A lone tryptophan sits on a loop of the target, a Rop-like protein from Pseudomonadota, beside helices that mix charged and hydrophobic side chains. A nanobody is designed against this site and then varied one mutation at a time. All structures and binding effects here are computed rather than measured, and they may be mistaken.

The target sequence: MVDLTKEERAAITATMKRVALLMDEIGWATPLAELTEAQVRALIEEAVEGFREAMSDIARAQTPEVPF

The starting nanobody: QLQLVESGGGLVQAGGSMRLSCAASGFIKRYEMGWHRQAPGKQRELVAKILPPFIDYDDSVKGRFTISRDNTKNTVYLQMNSLKVEDTAVYYCAAERVYTVLGPAYWGQGTQVTVSS

The two are predicted to dock like this:
């Protein structure tokens, strides 16, 4: 069981959404057994890229003001 | 720049129904579209958002409101049934980029919904 931070859970949620756009192009009715290697590779690449970009965006949005 | 224009608001009696529309000036397929509302003296709150197959509703509207979208018409809808006085607010259409996590990038000007008892 992986303990995810709040930021990691948010990044996964954002990544789910961009992967869903790719699934819409593939076709949501496509059985898993019928996905091509190219489609599976594209989905994995989209998930990896999506997570990295979402984590970067979250980090930028959380740039703190220095308290005084 | 995506421009969003809401329509369909007005006065309705409690228990009634109303449908809001949001026309976008460009393609919405790659946006998570949503409706927010702001009642007098309250903070703006999410009502519903949609990026198929994902649909989220605020608990206060589940079972009464239905969000939908037509990507070919670049339009988003909010069907509001069983309206309550508590639903009185300015309703805003919003578009959030799917490839960021920065919240809505574009907002409409809002349409008033007033529910009378």
């Amino acid at each position: 069981m992986v303990d995810l931070t709040k930021e990691e859970r948010a990044a996964i949620t954002a990544t789910m959404k961009r992967v869903a756009l790719l699934m819409d192009e593939i076709g949501w009715a496509t059985p898993l057994a019928e996905l091509t290697e190219a489609q599976v590779r594209a989905l994995i690449e989209e998930a990896v890229e999506g997570f990295r970009e979402a984590m970067s965006d979250i980090a930028r949005a959380q740039t703190p003001e220095v308290p005084f | 720049q995506l421009q969003l224009v809401e329509s369909g608001g007005g006065l309705v009696q409690a228990g009634g129904s109303m449908r809001l529309s949001c026309a976008a000036s460009g393609f919405i397929k790659r946006y998570e579209m949503g409706w927010h509302r702001q009642a007098p003296g309250k903070q703006r709150e999410l009502v519903a958002k949609i990026l198929p197959p994902f649909i989220d509703y605020d608990d206060s509207v589940k079972g009464r409101f239905t969000i939908s979208r037509d990507n070919t018409k670049n339009t988003v809808y909010l069907q509001m049934n069983s309206l309550k006085v508590e639903d009185t607010a300015v309703y805003y259409c919003a578009a959030e980029r799917v490839y960021t996590v920065l919240g809505p990038a574009y907002w409409g000007q809002g349409t008033q919904v007033t529910v009378s008892s």

Residues are numbered sequentially along each chain, not by an antibody scheme. Every mutation is in one of the nanobody's binding loops, CDR1 to CDR3, and each trial is compared with the template, the best design so far.

Phe54 in CDR2 lies against the target's Met16, Lys17 and Ala20. Does Phe54 to Tyr weaken binding?

Prediction: No, it strengthens it, and Tyr54 joins the template. The ring stays on Met16 and Ala20 but no longer rests on Lys17. The added hydroxyl may suit a partly exposed spot, though the contacts do not explain the gain.

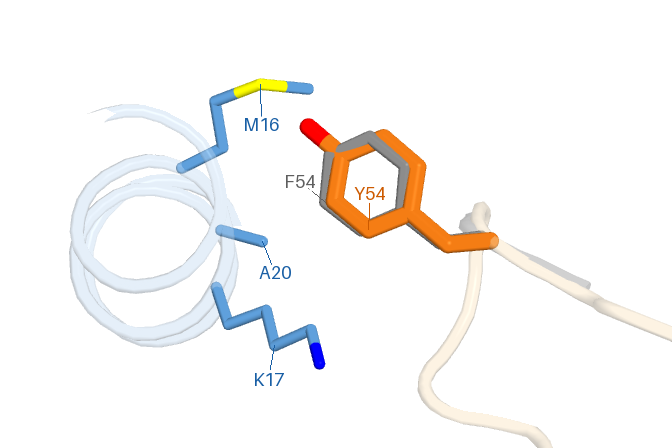
Phe54 to Tyr, with the old side chain in gray, the new one in orange and the target's Met16, Lys17 and Ala20 in blue. The close-ups each come from a single predicted structure, whose polar contacts are dashed; some don't hold up in repeat predictions, and the text doesn't count them.

Tyr54 now covers the target's Met16 and Ala20. Does Tyr54 to Asp leave binding unchanged?

Prediction: No, binding drops sharply, and Tyr54 stays. The variant has no reliable placement on the target. A short, charged side chain is probably a poor cover for this nonpolar patch.

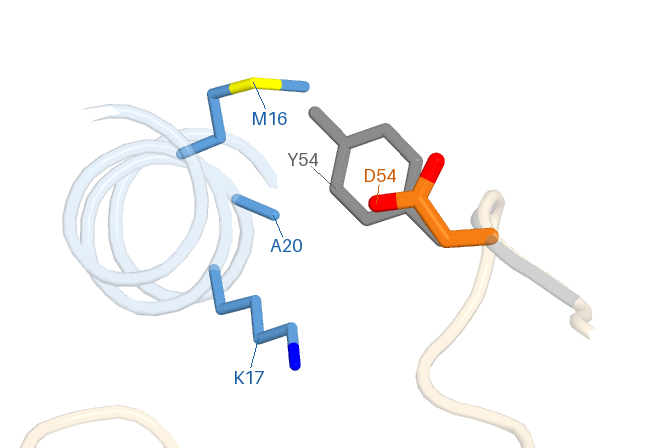
Tyr54 to Asp, overlaid on the template's pose, with target residues Met16, Lys17 and Ala20.

Should Tyr54 to Val, which replaces the same ring over Met16 and Ala20 with a small hydrophobic group, bind worse than the template?

Prediction: Yes, far worse. No convincing complex emerges. Being hydrophobic is apparently not enough here, and the patch seems to need the reach and flat face of a ring.

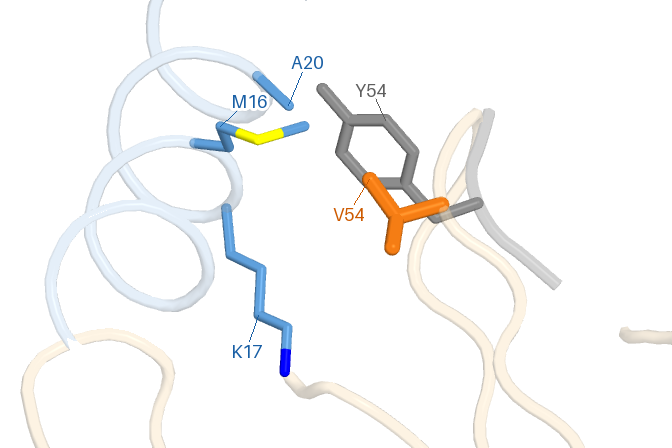
Tyr54 to Val, with the target's Met16, Lys17 and Ala20.

In CDR3, Val98 nestles among the target's Lys17, Arg18 and Leu21. Does Val98 to Leu compromise recognition?

Prediction: Yes, severely, so Val98 remains. The nanobody no longer has a dependable bound position. Leucine is longer and branches farther from the backbone, which may be more than this space can take.

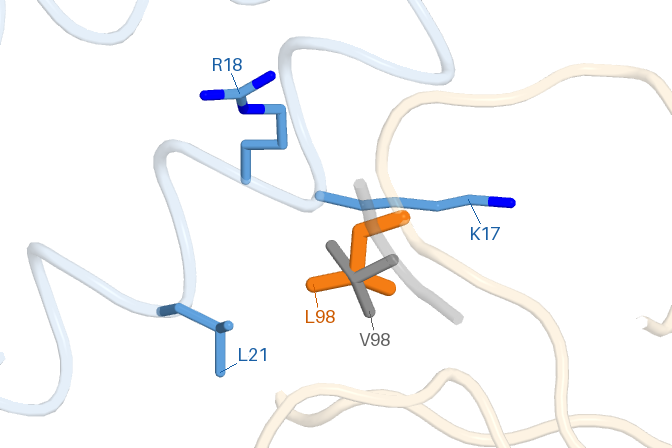
Val98 to Leu, with the target's Lys17, Arg18 and Leu21.

Val98 to Tyr puts a ring in that same spot by Lys17, Arg18 and Leu21. Is binding tighter, looser or the same?

Prediction: Looser, and the template stands. Tyr98 keeps Arg18 and Leu21 but loses Lys17. Nearby, the nanobody's Tyr99 leaves Leu21, and its Val101 shifts from the target's Asp57 to Ile58, suggesting that the bulk displaces the loop.

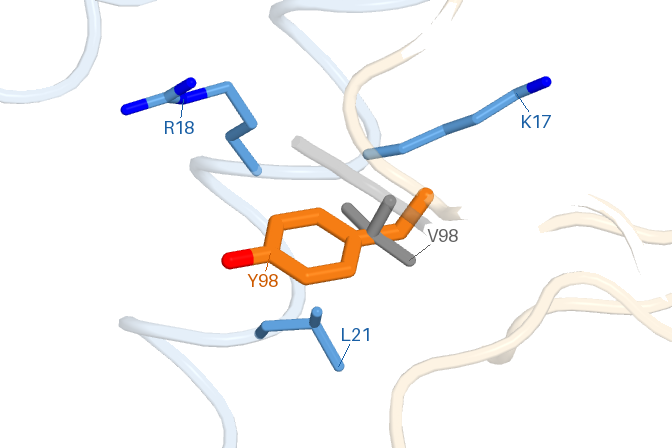
Val98 to Tyr, with the target's Lys17, Arg18 and Leu21.

Leu102, farther along CDR3, makes no lasting contact with the target. True or false: Leu102 to Gly would favor binding?

Prediction: True, and Gly102 is carried forward. Glycine makes no lasting contact either, but the neighboring Val101 now reaches the target's Ala54. Glycine allows backbone angles that other residues resist, so it may let the loop settle closer.

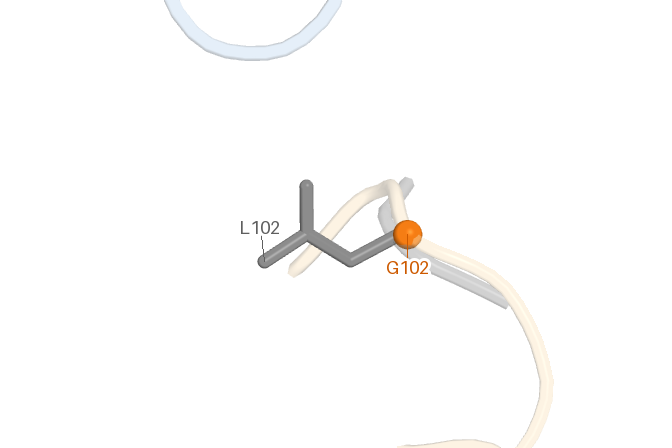
Leu102 to Gly, with no target residue near enough to draw.

In this template, Arg30 of CDR1 leans on the target's Leu21 and forms a salt bridge with its Glu25. Does Arg30 to Tyr weaken binding?

Prediction: No, binding looks unaffected, and Arg30 stays. Tyr30 only grazes Leu21. The Glu25 bridge goes, as does one between the nanobody's Lys29 and the target's Asp24. A new hydrogen bond from Tyr54 to the target's Met16 backbone may offset these losses.

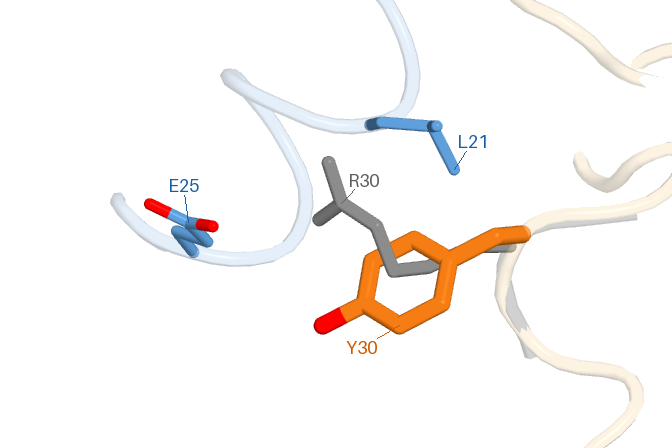
Arg30 to Tyr, with the target's Leu21 and Glu25.

With Gly102 in the loop, Val98 still meets the target's Lys17, Arg18 and Leu21. Does Val98 to Tyr leave binding unchanged in this setting?

Prediction: No, binding falls steeply, and the mutation is set aside. This time no trustworthy pose is found. Whatever freedom the glycine adds, it does not seem to make room for a ring.

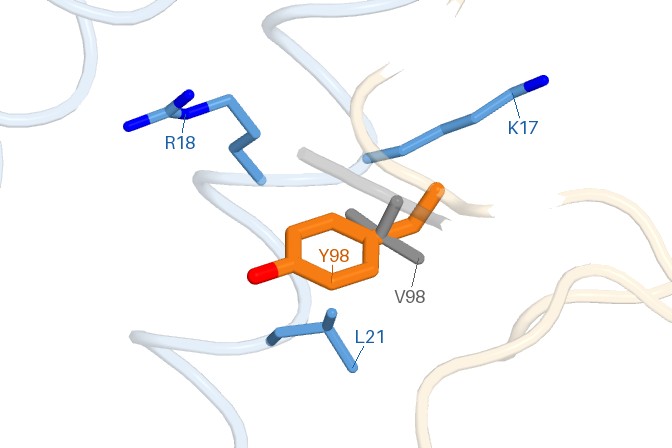
Val98 to Tyr on the Gly102 template, with the target's Lys17, Arg18 and Leu21.

Leu51 in CDR2 presses against the target's Lys17. Should the Leu51 to Asp variant bind worse than the template?

Prediction: Yes, much worse, so Leu51 is retained. The variant cannot be placed with confidence. An acid beside a lysine sounds attractive, but lysine also has a long hydrocarbon stem, and leucine probably provides nonpolar packing that aspartate cannot.

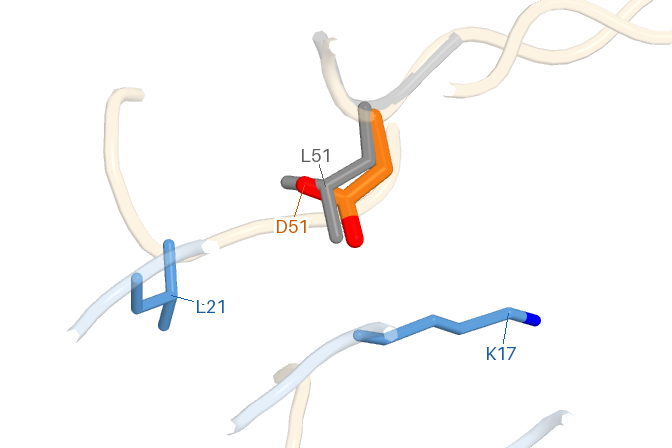
Leu51 to Asp, overlaid on the template's pose, with target residues Lys17 and Leu21.

Back in CDR1, Arg30 touches the target's Leu21 and pairs with its Glu25. Does Arg30 to Asn compromise recognition?

Prediction: No, recognition is about the same, and the template is unchanged. Asn30 keeps the Leu21 contact without the salt bridge, and Tyr54 again gains a hydrogen bond to the target's Met16 backbone. The Glu25 pairing appears dispensable, as salt bridges exposed to water often are.

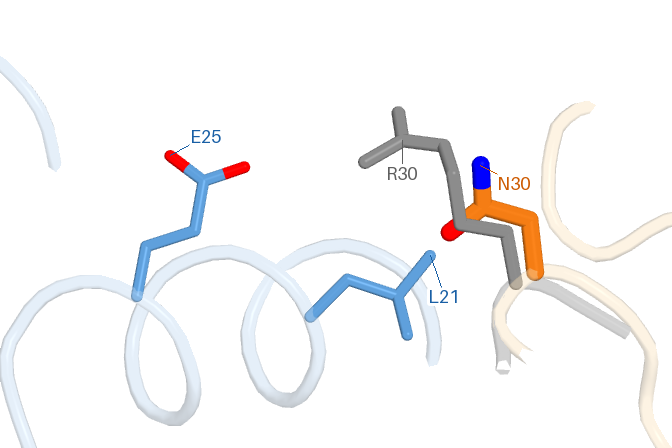
Arg30 to Asn, with the target's Leu21 and Glu25.

Glu32 in CDR1 lies along the target's Lys17 and forms a salt bridge with it. What is the verdict on Glu32 to Gln: tighter, looser or the same?

Prediction: Looser, so Glu32 stays. Gln32 hardly reaches Lys17. The nanobody's Glu96 picks up a bridge to that lysine, and its like-charged Lys49 is no longer close by, yet the loss is not made up. Since glutamine is nearly the same shape as glutamate, the charge is probably what matters.

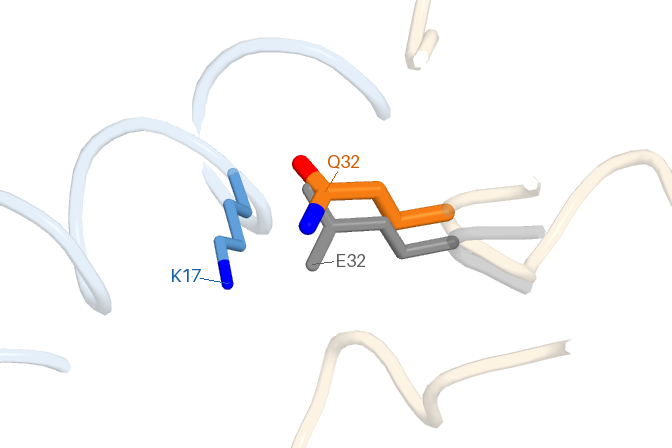
Glu32 to Gln, with the target's Lys17.

Leu51 to Trp enlarges the CDR2 side chain that rests on the target's Lys17. True or false: this would favor binding?

Prediction: False; it would strongly disfavor binding, and leucine is kept. No clear binding arrangement results. Together with the aspartate trial, this suggests that position 51 needs moderate size as well as nonpolar character.

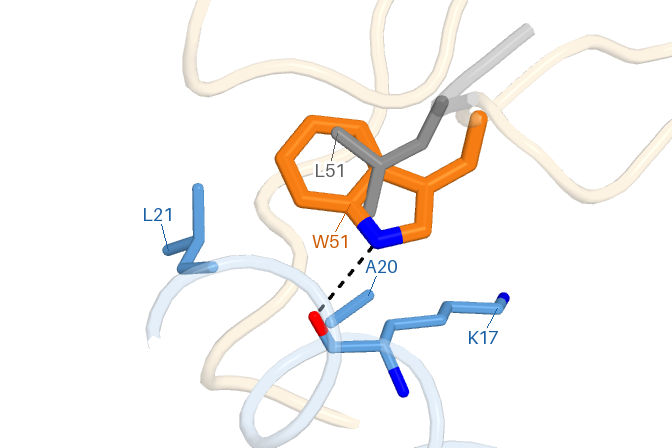
Leu51 to Trp, with the target's Lys17, Ala20 and Leu21.

Thr100 in CDR3 only brushes the target's Asp57. Does Thr100 to Arg weaken binding?

Prediction: No, it strengthens it, and Arg100 enters the template. The longer, positive side chain forms a salt bridge with Asp57. It also comes near the target's Arg60, but the attraction seems to outweigh that repulsion.

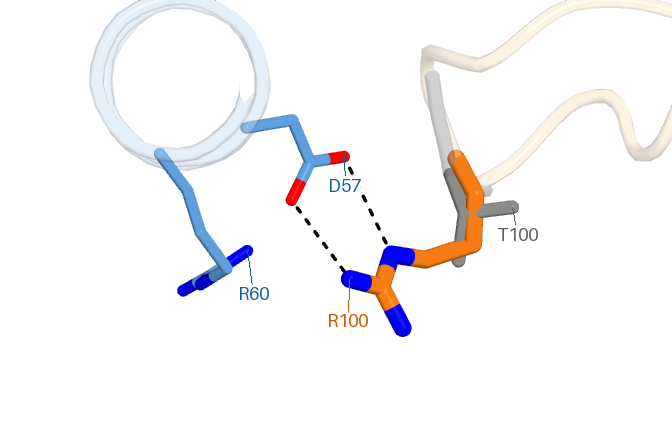
Thr100 to Arg, with the target's Asp57 and Arg60.

Val98 to Ile adds a single carbon to the side chain touching the target's Lys17, Arg18 and Leu21. Does it leave binding unchanged?

Prediction: No, binding goes down, and valine holds its place. Ile98 touches the same residues, so the contacts alone give no explanation. Leucine, tyrosine and isoleucine are all larger than valine, which points to a tight limit on space.

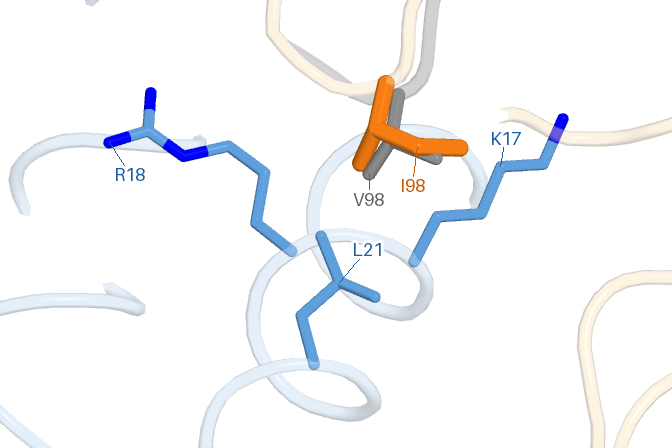
Val98 to Ile, with the target's Lys17, Arg18 and Leu21.

Pro52 in CDR2 makes only glancing contact with the target's Ala20. Should the Pro52 to Phe variant bind worse than the template?

Prediction: No, about the same, and Pro52 remains. Phe52 reaches Trp28, the target's loop tryptophan, while the nanobody's Lys29 loses its salt bridge to the target's Asp24. The gain and the loss may roughly cancel.

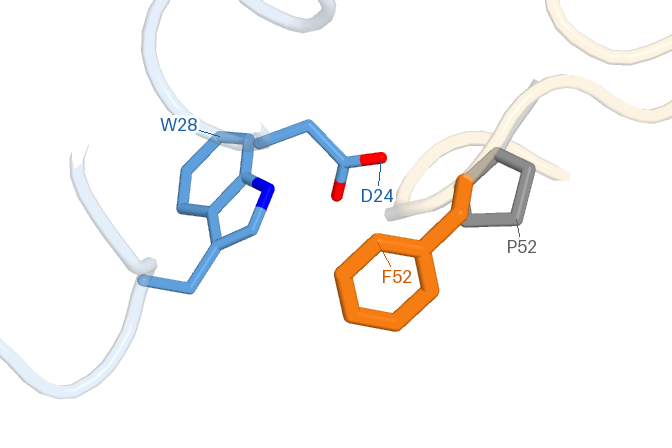
Pro52 to Phe, with the target's Asp24 and Trp28.

In the template carrying Arg100, Arg30 rests on the target's Leu21 without bridging to Glu25. Does Arg30 to Tyr compromise recognition here?

Prediction: No, recognition is essentially unaffected, and the template stays as it is. Tyr30 also rests on Leu21, and the nanobody's Lys29 again parts from the target's Asp24. Position 30 seems to accept quite different chemistries.

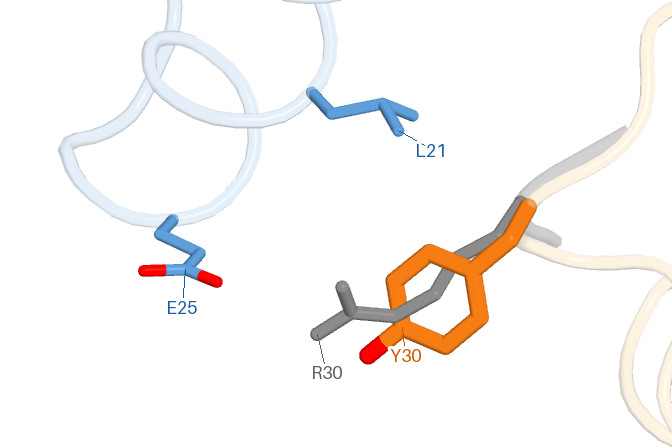
Arg30 to Tyr on the Arg100 template, with the target's Leu21 and Glu25.

Tyr99 in CDR3 lies across the target's Arg18 and Leu21. Does Tyr99 to Glu make binding tighter, looser or the same?

Prediction: Looser, so Tyr99 is kept. Glu99 merely skims the target's Arg18, Glu53 and Asp57, with no salt bridge to the arginine. Losing the ring's packing probably hurts, as may bringing an acid near other acids.

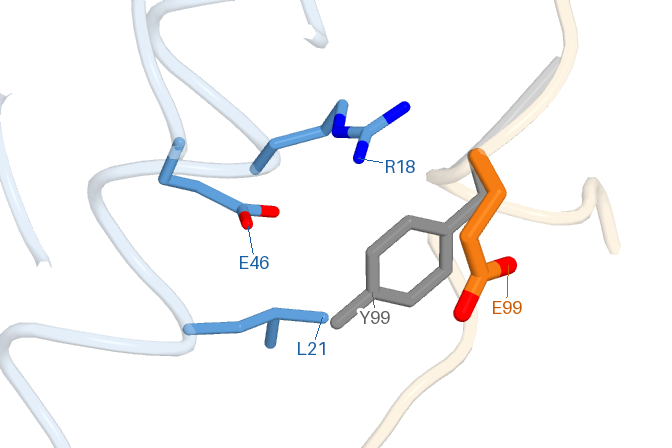
Tyr99 to Glu, with the target's Arg18, Leu21 and Glu46.

Pro53 in CDR2 sits against the target's Trp28. True or false: Pro53 to Ile would favor binding?

Prediction: False; it would disfavor binding by a wide margin, and Pro53 stays. The bound geometry becomes uncertain. Proline stacks well on aromatic rings and restrains the backbone, and isoleucine may fall short in either role.

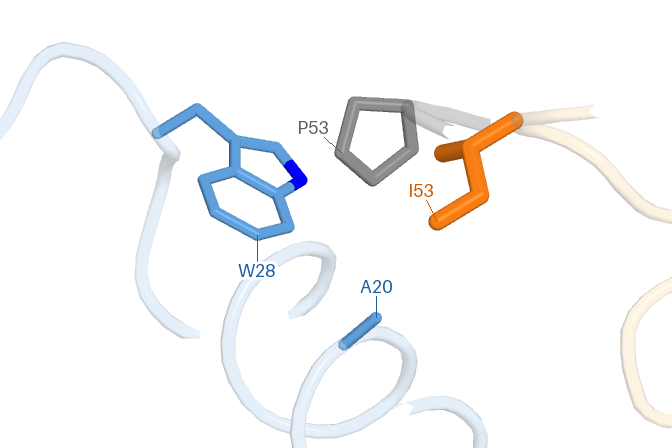
Pro53 to Ile, with the target's Ala20 and Trp28.

Pro53 to Ala leaves just a methyl group where proline meets the target's Trp28. Does it weaken binding?

Prediction: Yes, greatly, and the template keeps its proline. Again there is no credible pose. With both a smaller and a larger replacement faring badly, the likely need is proline's ring itself, for packing, loop shape or both.

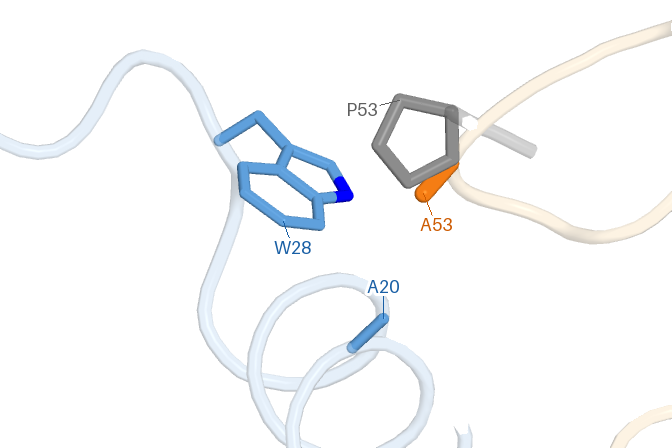
Pro53 to Ala, with the target's Ala20 and Trp28.

The best design overall carries Phe54 to Tyr, Leu102 to Gly and Thr100 to Arg. It is predicted to bind far better than the starting nanobody, with moderate confidence in the modelled interface.

Its sequence: QLQLVESGGGLVQAGGSMRLSCAASGFIKRYEMGWHRQAPGKQRELVAKILPPYIDYDDSVKGRFTISRDNTKNTVYLQMNSLKVEDTAVYYCAAERVYRVGGPAYWGQGTQVTVSS

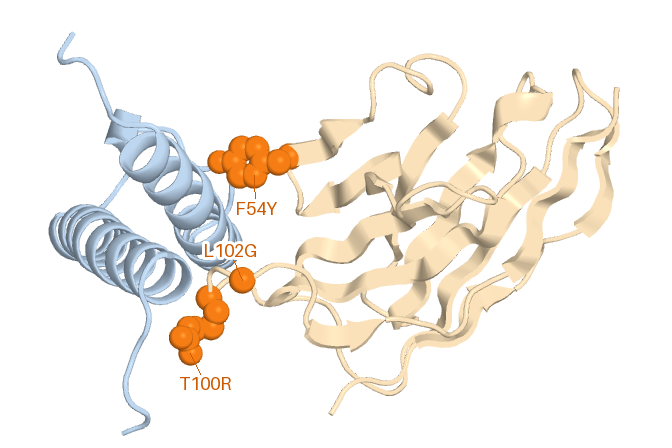
The final complex, with the target in pale blue, the nanobody in pale orange and the side chains that differ from the start as orange spheres.

The predictions favor a binder that fits closely around the target helix running through Met16, Lys17 and Leu21. Lys17 is best met by a negative charge at nanobody position 32, a medium-sized nonpolar leucine at 51 and a compact valine at 98. Aromatic rings flank this core, with Tyr54 over the target's Met16 and Ala20 and Tyr99 over its Arg18 and Leu21. The target's Trp28 is best served by proline at 53. Around the target's Asp57, the predictions favor a long positive side chain at 100 and glycine at 102, which may help the intervening Val101 pack.

Position 30 tolerates tyrosine or asparagine, and 52 tolerates phenylalanine, with no predicted gain. What the predictions advise against is extra bulk at 51 or 98, an acid in place of the packing residues at 51, 54 or 99, neutralizing Glu32, and giving up the ring at either 53 or 54.